Side-chain edits in a minibinder against an Erythranthe guttata TF-B3 domain

The surface that the binder covers on this TF-B3 domain-containing protein from Erythranthe guttata is a largely hydrophobic stretch of strands, bordered by helices and loops that carry polar and charged groups. A 72-residue minibinder lies across it on its second and third helices. All structures and binding effects described here are computed, so however reasonable they seem, none is a measurement.

Target sequence: MQRAAELLARLEQEYNLPSFVKCMLPSNVSQGFWLHLPKKFCTVNLPNEDTPVVLVDELGREHTTSYLLGRNGLSAGWRAFSMKHKLLKGDLLIFLLTEPCKFKVIHFF

Starting binder sequence: SLAELRRELYRAMRENRREEVKRLAARVAEESQRLAKTASPEDRRRIYREATHAYRRLAVWVEVYKARRARQ

Here is the predicted structure of the unmutated complex.
Amino acid sequence: MQRAAELLARLEQEYNLPSFVKCMLPSNVSQGFWLHLPKKFCTVNLPNEDTPVVLVDELGREHTTSYLLGRNGLSAGWRAFSMKHKLLKGDLLIFLLTEPCKFKVIHFF
Amino acid sequence: SLAELRRELYRAMRENRREEVKRLAARVAEESQRLAKTASPEDRRRIYREATHAYRRLAVWVEVYKARRARQ
Repeated sequence: MQRAAELLARLEQEYNLPSFVKCMLPSNVSQGFWLHLPKKFCTVNLPNEDTPVVLVDELGREHTTSYLLGRNGLSAGWRAFSMKHKLLKGDLLIFLLTEPCKFKVIHFF
Repeated sequence: SLAELRRELYRAMRENRREEVKRLAARVAEESQRLAKTASPEDRRRIYREATHAYRRLAVWVEVYKARRARQ
């Protein structure tokens, strides 16, 4: 009881971060490989300019992508991430902003 | 409503209903974006705060779920 409750509380504290969830569409994972991000999230949490954004997978591996301000989305590098993790239509990804321009990505397939 | 979706999501998590958790999380994300499009600035902030709370709980739940399966 004590240890399990403490672990859960620590995880909830760790994940008290700006975040969003995306459900994978064909345009994200098989046709075009473009990931649109929620505009309001980007306005509040990302630089107001084109910038590199790092995605960190659940094994701690870093994947650099290109955030394009004009389209509020990830372009270069997103295809490699999608293919590496074998993302499919319907998969959910949880994006947690752990550092400026760096997201931990949790894959819920 | 968003409040109803969140309550259902949390119940599915407590009951360990994986496919329901996945489906309801997607609906929370979709509904929060839909409501925020026409919401006042104040309501938009509340909607996103509530959605973020759900995503935090979801992230924890998914990590625990995967860890439990890995212990097989």

Every edit is to the binder, and each variant is compared with the baseline, the best design up to that point.

The variant combining K22I, Y48K and L58D is strongly disfavored by the calculation and yields no reliable complex. In the baseline, binder K22 lies against target L92, F108 and F109, Y48 against target K40, and L58 against target I94 and F108. Placing lysine beside lysine and aspartate against hydrophobic groups could both be costly, but the edits cannot be separated.

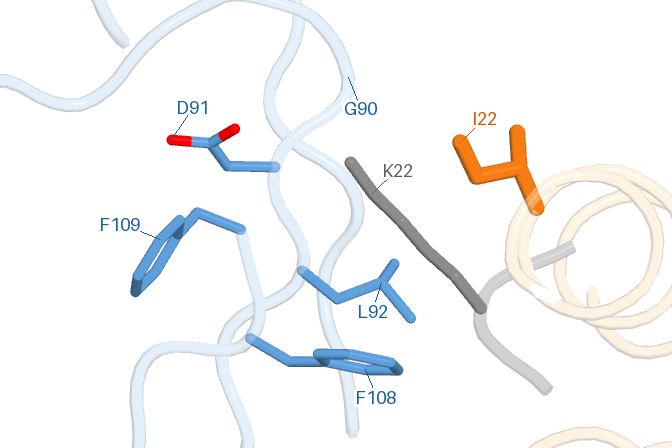
K22I, overlaid on the baseline pose near target L92, F108 and F109, with the old side chain gray, the new one orange and target residues blue. Dashes in these pictures mark polar contacts in a single prediction; the description keeps to bonds found in a majority of the models.

Together, L58Y, A59V and V64W are predicted to impair binding severely, again leaving the pose uncertain. All enlarge third-helix side chains that already meet the target: L58 at I94 and F108, A59 at Y15 and I94, and V64 at L8. Crowding is a plausible cause.

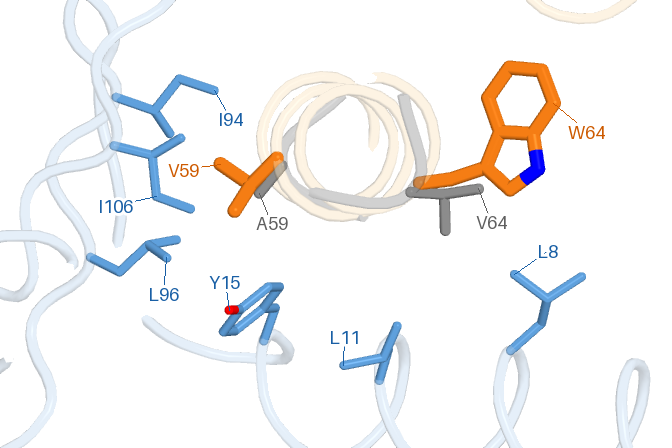
A59V and V64W, overlaid on the baseline pose near target L8, Y15 and I94.

K22R alone is disfavored. Arginine keeps the positive charge and still reaches target F108 and F109, but loses L92. Its broad, flat tip may fit here less well than the slender lysine.

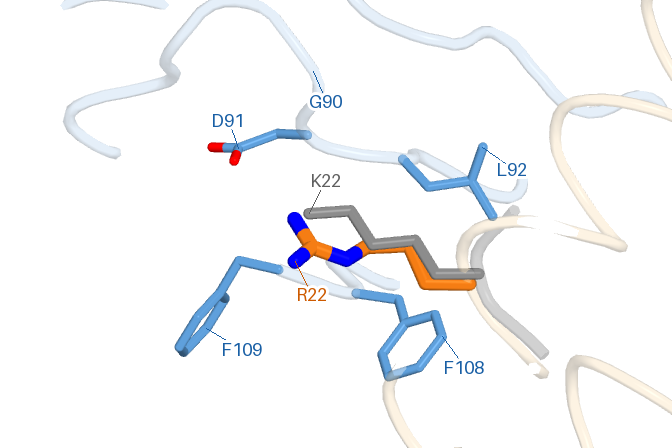
K22R beside target L92, F108 and F109.

The combination of Q33N, V62I and E63F is predicted to improve binding and becomes the baseline. N33, on the second helix, settles against target P38, which glutamine only grazed, while I62 retains valine's partners, target I106 and F108. Position 63 gives up a hydrogen bond to target Y15 and a salt bridge to K104, but escapes the like charge of target E58 and gains packing on L11. Elsewhere, binder A26 gains target C23 and Y65 gains F108, while binder V21 leaves F108 and A59 leaves I94. Hydrophobic packing may outweigh the lost polar bonds, though no single edit can be credited.

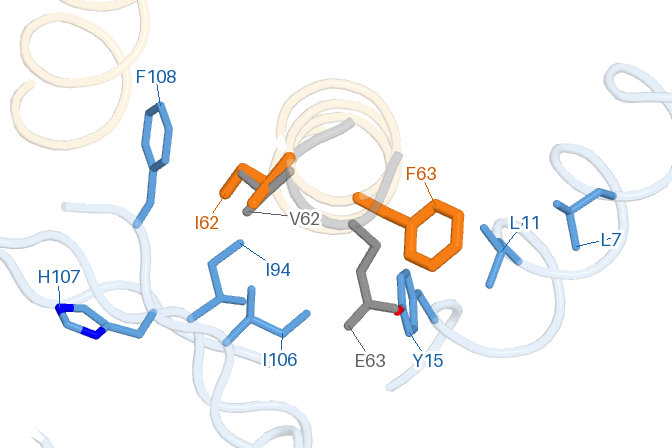
E63F and V62I among target L11, Y15, I106 and F108.

With L58F, the calculation turns strongly against the design. The ring reaches target L92 and F108 as well as leucine's partner I94, yet binder A26 loses target C23. The extra bulk may wedge the neighboring helix away from the strands.

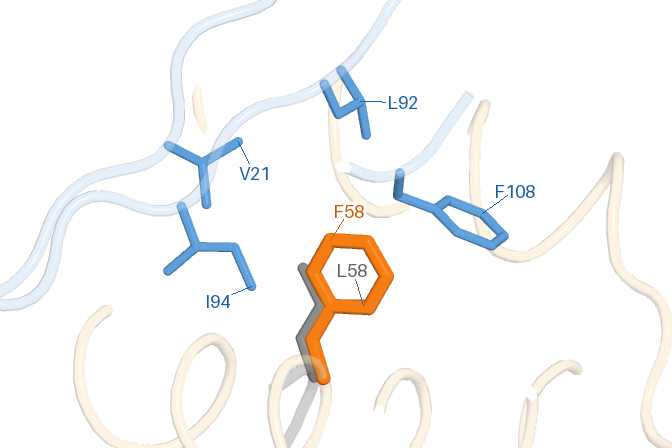
L58F among target L92, I94 and F108.

V60A, W61K and K66Q jointly bring a large predicted impairment, with no dependable pose. In the baseline, V60 rests on target L11, E12 and Y15, W61 covers F108, and K66 forms a salt bridge with target E58 and a hydrogen bond to the H107 backbone. The variant removes hydrophobic surface and a charge pair at once.

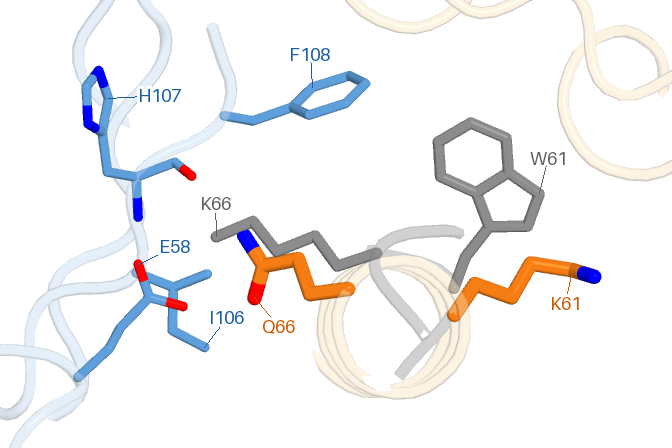
K66Q and W61K, overlaid on the baseline pose near target E58, H107 and F108.

A29G is strongly disfavored. Without its methyl group, this second-helix position hardly reaches target V21, and binder A26 again loses target C23. Glycine probably both leaves a gap and loosens the helix.

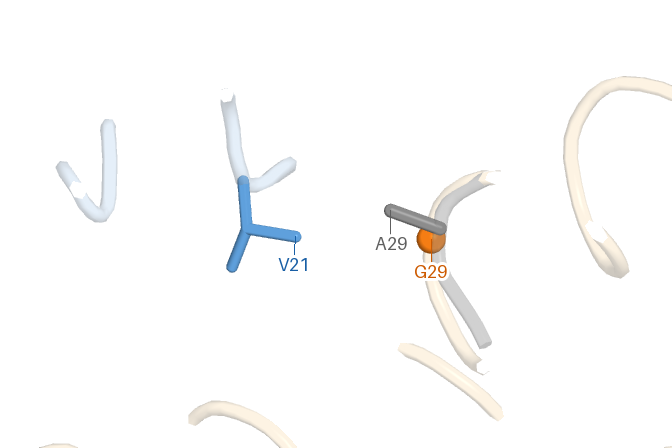
A29G opposite target V21.

R44Q is predicted to impair binding greatly. Glutamine still lies against target K40 and removes the like-charge pairing, which might seem helpful. Further along the third helix, however, binder R56 loses target N16 and A59 loses Y15, while V60 and F63 gain target L8 and A4. The helix appears to shift, for reasons the local contacts do not explain.

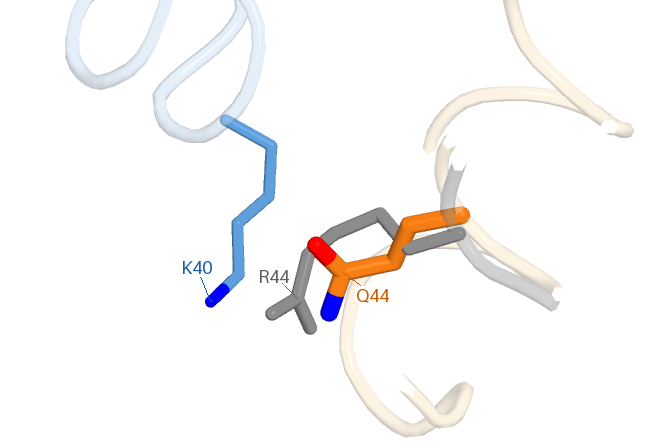
R44Q beside target K40.

The calculation also weighs heavily against R18M. Methionine preserves packing on target F108 but cannot donate arginine's hydrogen bond to the F109 backbone. Binder K22 gains a hydrogen bond to the target G90 backbone, but A26 loses C23 and R56 loses Y15 and N16. R18 may therefore anchor the second helix at the target's C-terminus.

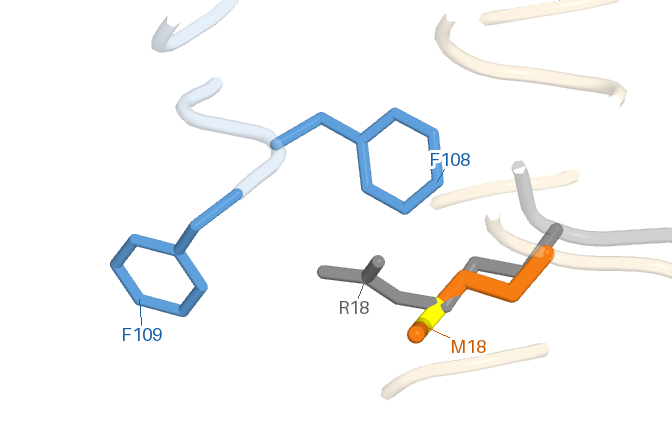
R18M beside target F108 and F109.

A variant carrying A25F, A36Q and R56N is strongly disfavored. F25 packs on target V21 and L92, which alanine only brushed, while Q36 has no lasting partner. N56 trades target E12 and N16 for hydrogen bonds to S19 and the L17 backbone. Meanwhile binder A26, N33 and Y48 lose target C23, P38 and K40, respectively, suggesting that the local gains disturb the wider fit.

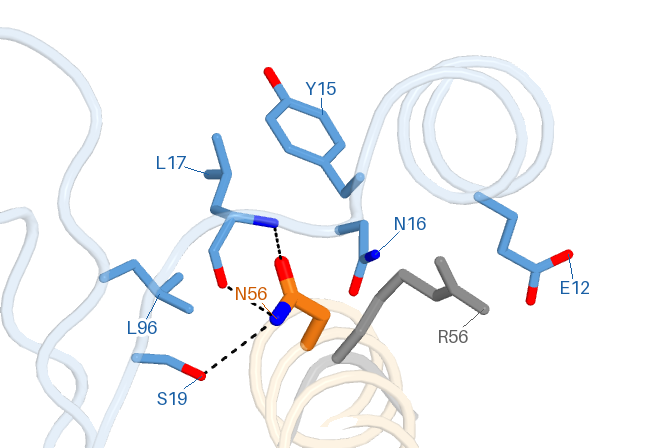
R56N among target E12, Y15, N16, L17 and S19.

Y48M is favored by the calculation and is carried forward. Tyrosine lay against target K40 and F41 and hydrogen-bonded to the F41 backbone, whereas methionine keeps K40 and reaches target V44. A flexible, nonpolar chain may follow this target helix better than a rigid ring, even at the price of a hydrogen bond.

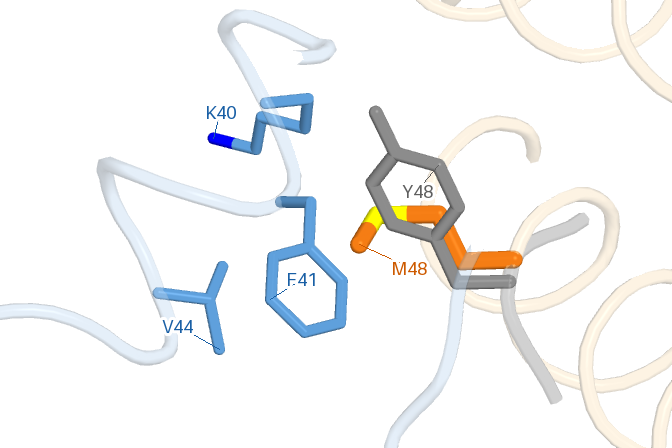
Y48M against target K40, F41 and V44.

R44M leaves predicted binding essentially unchanged, so arginine stays. Methionine removes the like charge beside target K40 and adds packing on target V44. Given the glutamine result, a long aliphatic stem may matter more here than relief of repulsion.

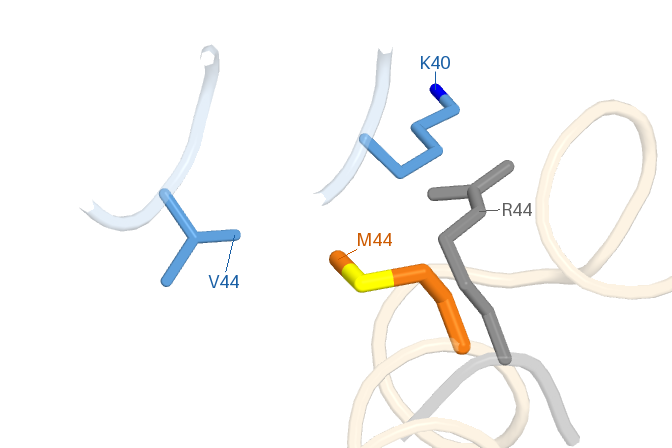
R44M beside target K40 and V44.

K66L is predicted to impair binding severely, and no credible pose emerges. Leucine can supply neither the salt bridge to target E58 nor the hydrogen bond to the H107 backbone. Because this edit stands alone, it points to the lysine's amino group as an important anchor.

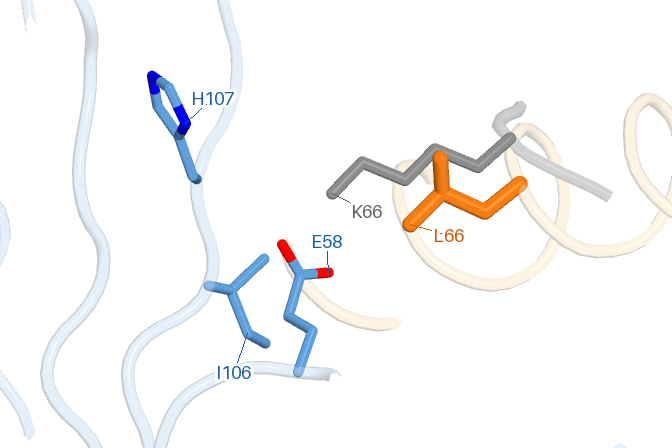
K66L, overlaid on the baseline pose near target E58 and H107.

Combining K22E, Y55I and I62A is strongly disfavored and gives no well-defined complex. In this baseline, K22 donates a hydrogen bond to the target G90 backbone, which glutamate could not do. The other edits shrink side chains on the target's strands, Y55 over S19, F20 and V21, and I62 over I106 and F108. Any of these could contribute.

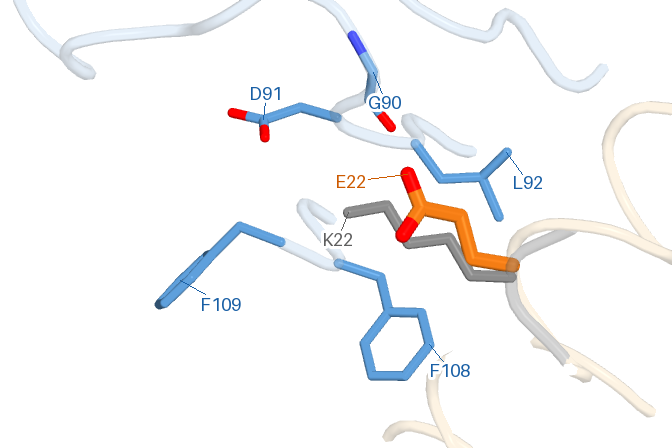
K22E, overlaid on the baseline pose near target G90, D91 and F108.

For R44E, the prediction is impaired binding, although glutamate forms a salt bridge with target K40. Much as with glutamine, binder R56 loses target N16 and A59 loses Y15, and here V60 also loses E12, while F63 gains A4 and L8. The new charge pair seemingly fails to offset this rearrangement.

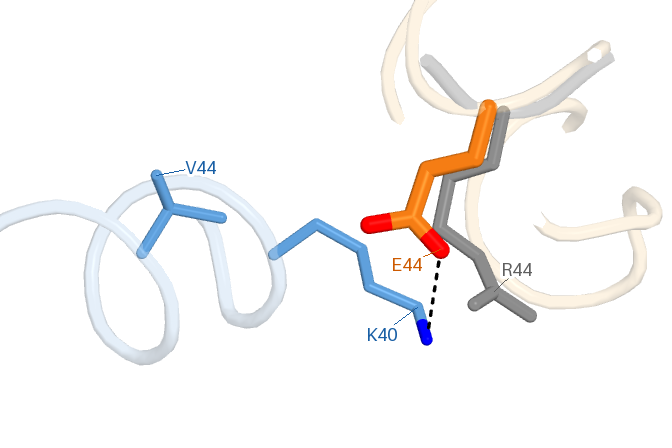
R44E beside target K40 and V44.

A25L, A26P and Y55A together are heavily disfavored, and the binder cannot be placed reliably. The baseline alanines sit against target L92 and C23, respectively, where leucine may crowd and proline may distort the second helix. Y55A also strips the ring from target S19, F20 and V21.

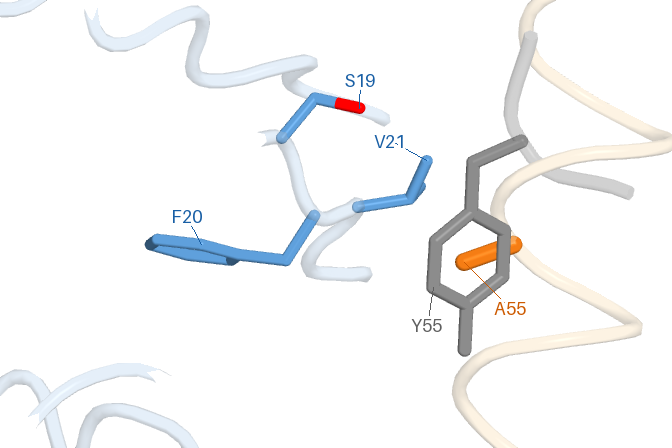
Y55A, overlaid on the baseline pose near target S19, F20 and V21.

The set Y55L, A59L and F63Q is predicted to impair binding greatly. L55 keeps target S19 and F20 but exchanges V21 for I94, L59 moves from target Y15 to I94, and Q63 brings a polar group against L11. Binder A29, N33 and M48 lose target V21, P38 and K40, respectively, which suggests that the binder sits differently.

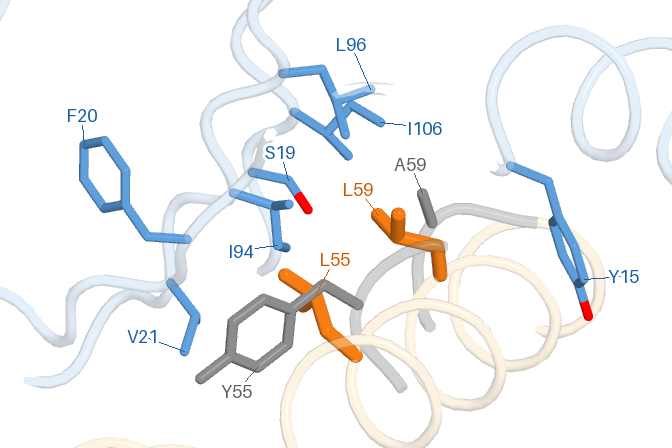
Y55L and A59L among target Y15, S19, F20, V21 and I94.

F63L is neither favored nor disfavored, and phenylalanine is retained. Leucine exchanges target L11 for L7, L8 and I106. Binder T52 and H53 pick up target N16 as R56 leaves it, while A59 loses Y15 and V60 loses E12. This hydrophobic patch seems to accept either shape, with gains and losses roughly balancing.

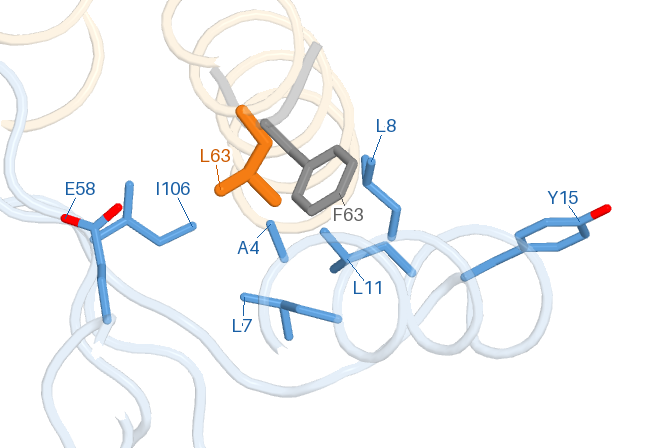
F63L among target L7, L8, L11 and I106.

Y55K is strongly disfavored and produces no trustworthy pose. It replaces the ring spanning target S19, F20 and V21 with a narrow, charged chain. Consistent with the other variants at position 55, this strand appears to need broad aromatic cover.

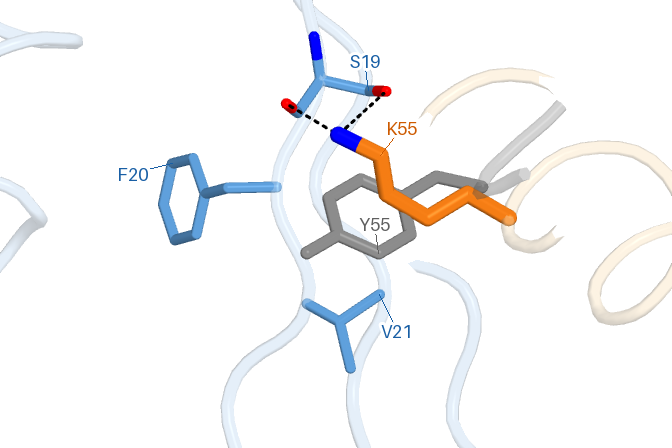
Y55K, overlaid on the baseline pose near target S19, F20 and V21.

The best design overall carries Q33N, Y48M, V62I and E63F. It is predicted to bind far better than the starting design, with a confidently modelled interface.

Final binder sequence: SLAELRRELYRAMRENRREEVKRLAARVAEESNRLAKTASPEDRRRIMREATHAYRRLAVWIFVYKARRARQ

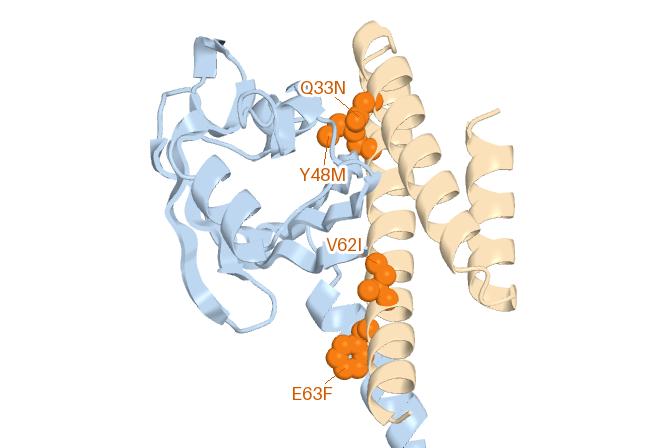
The final complex, with the target pale blue, the binder pale orange and side chains that differ from the start as orange spheres.

The predictions favor a closely fitted hydrophobic center on this target. The binder supplies tyrosine at position 55 over target S19 to V21, leucine at 58 against I94, and alanine at 29 against V21. Small residues at 25, 26 and 59 and hydrophobic ones at 60 to 62 complete that surface, though these are tested only in combinations. Toward the edges, methionine is preferred to tyrosine at 48, phenylalanine and leucine serve about equally at 63, and arginine or methionine suits 44.

The predictions also favor polar anchors around the rim: binder R18 at the target F109 backbone, K22 near the G90 backbone, and K66 at target E58 and the H107 backbone. They argue against replacing these anchors, enlarging position 58, putting glycine at 29, lysine at 55, or glutamine or glutamate at 44. On this surface, an added contact or salt bridge appears to be worth little if the binder's helices lose their fit elsewhere.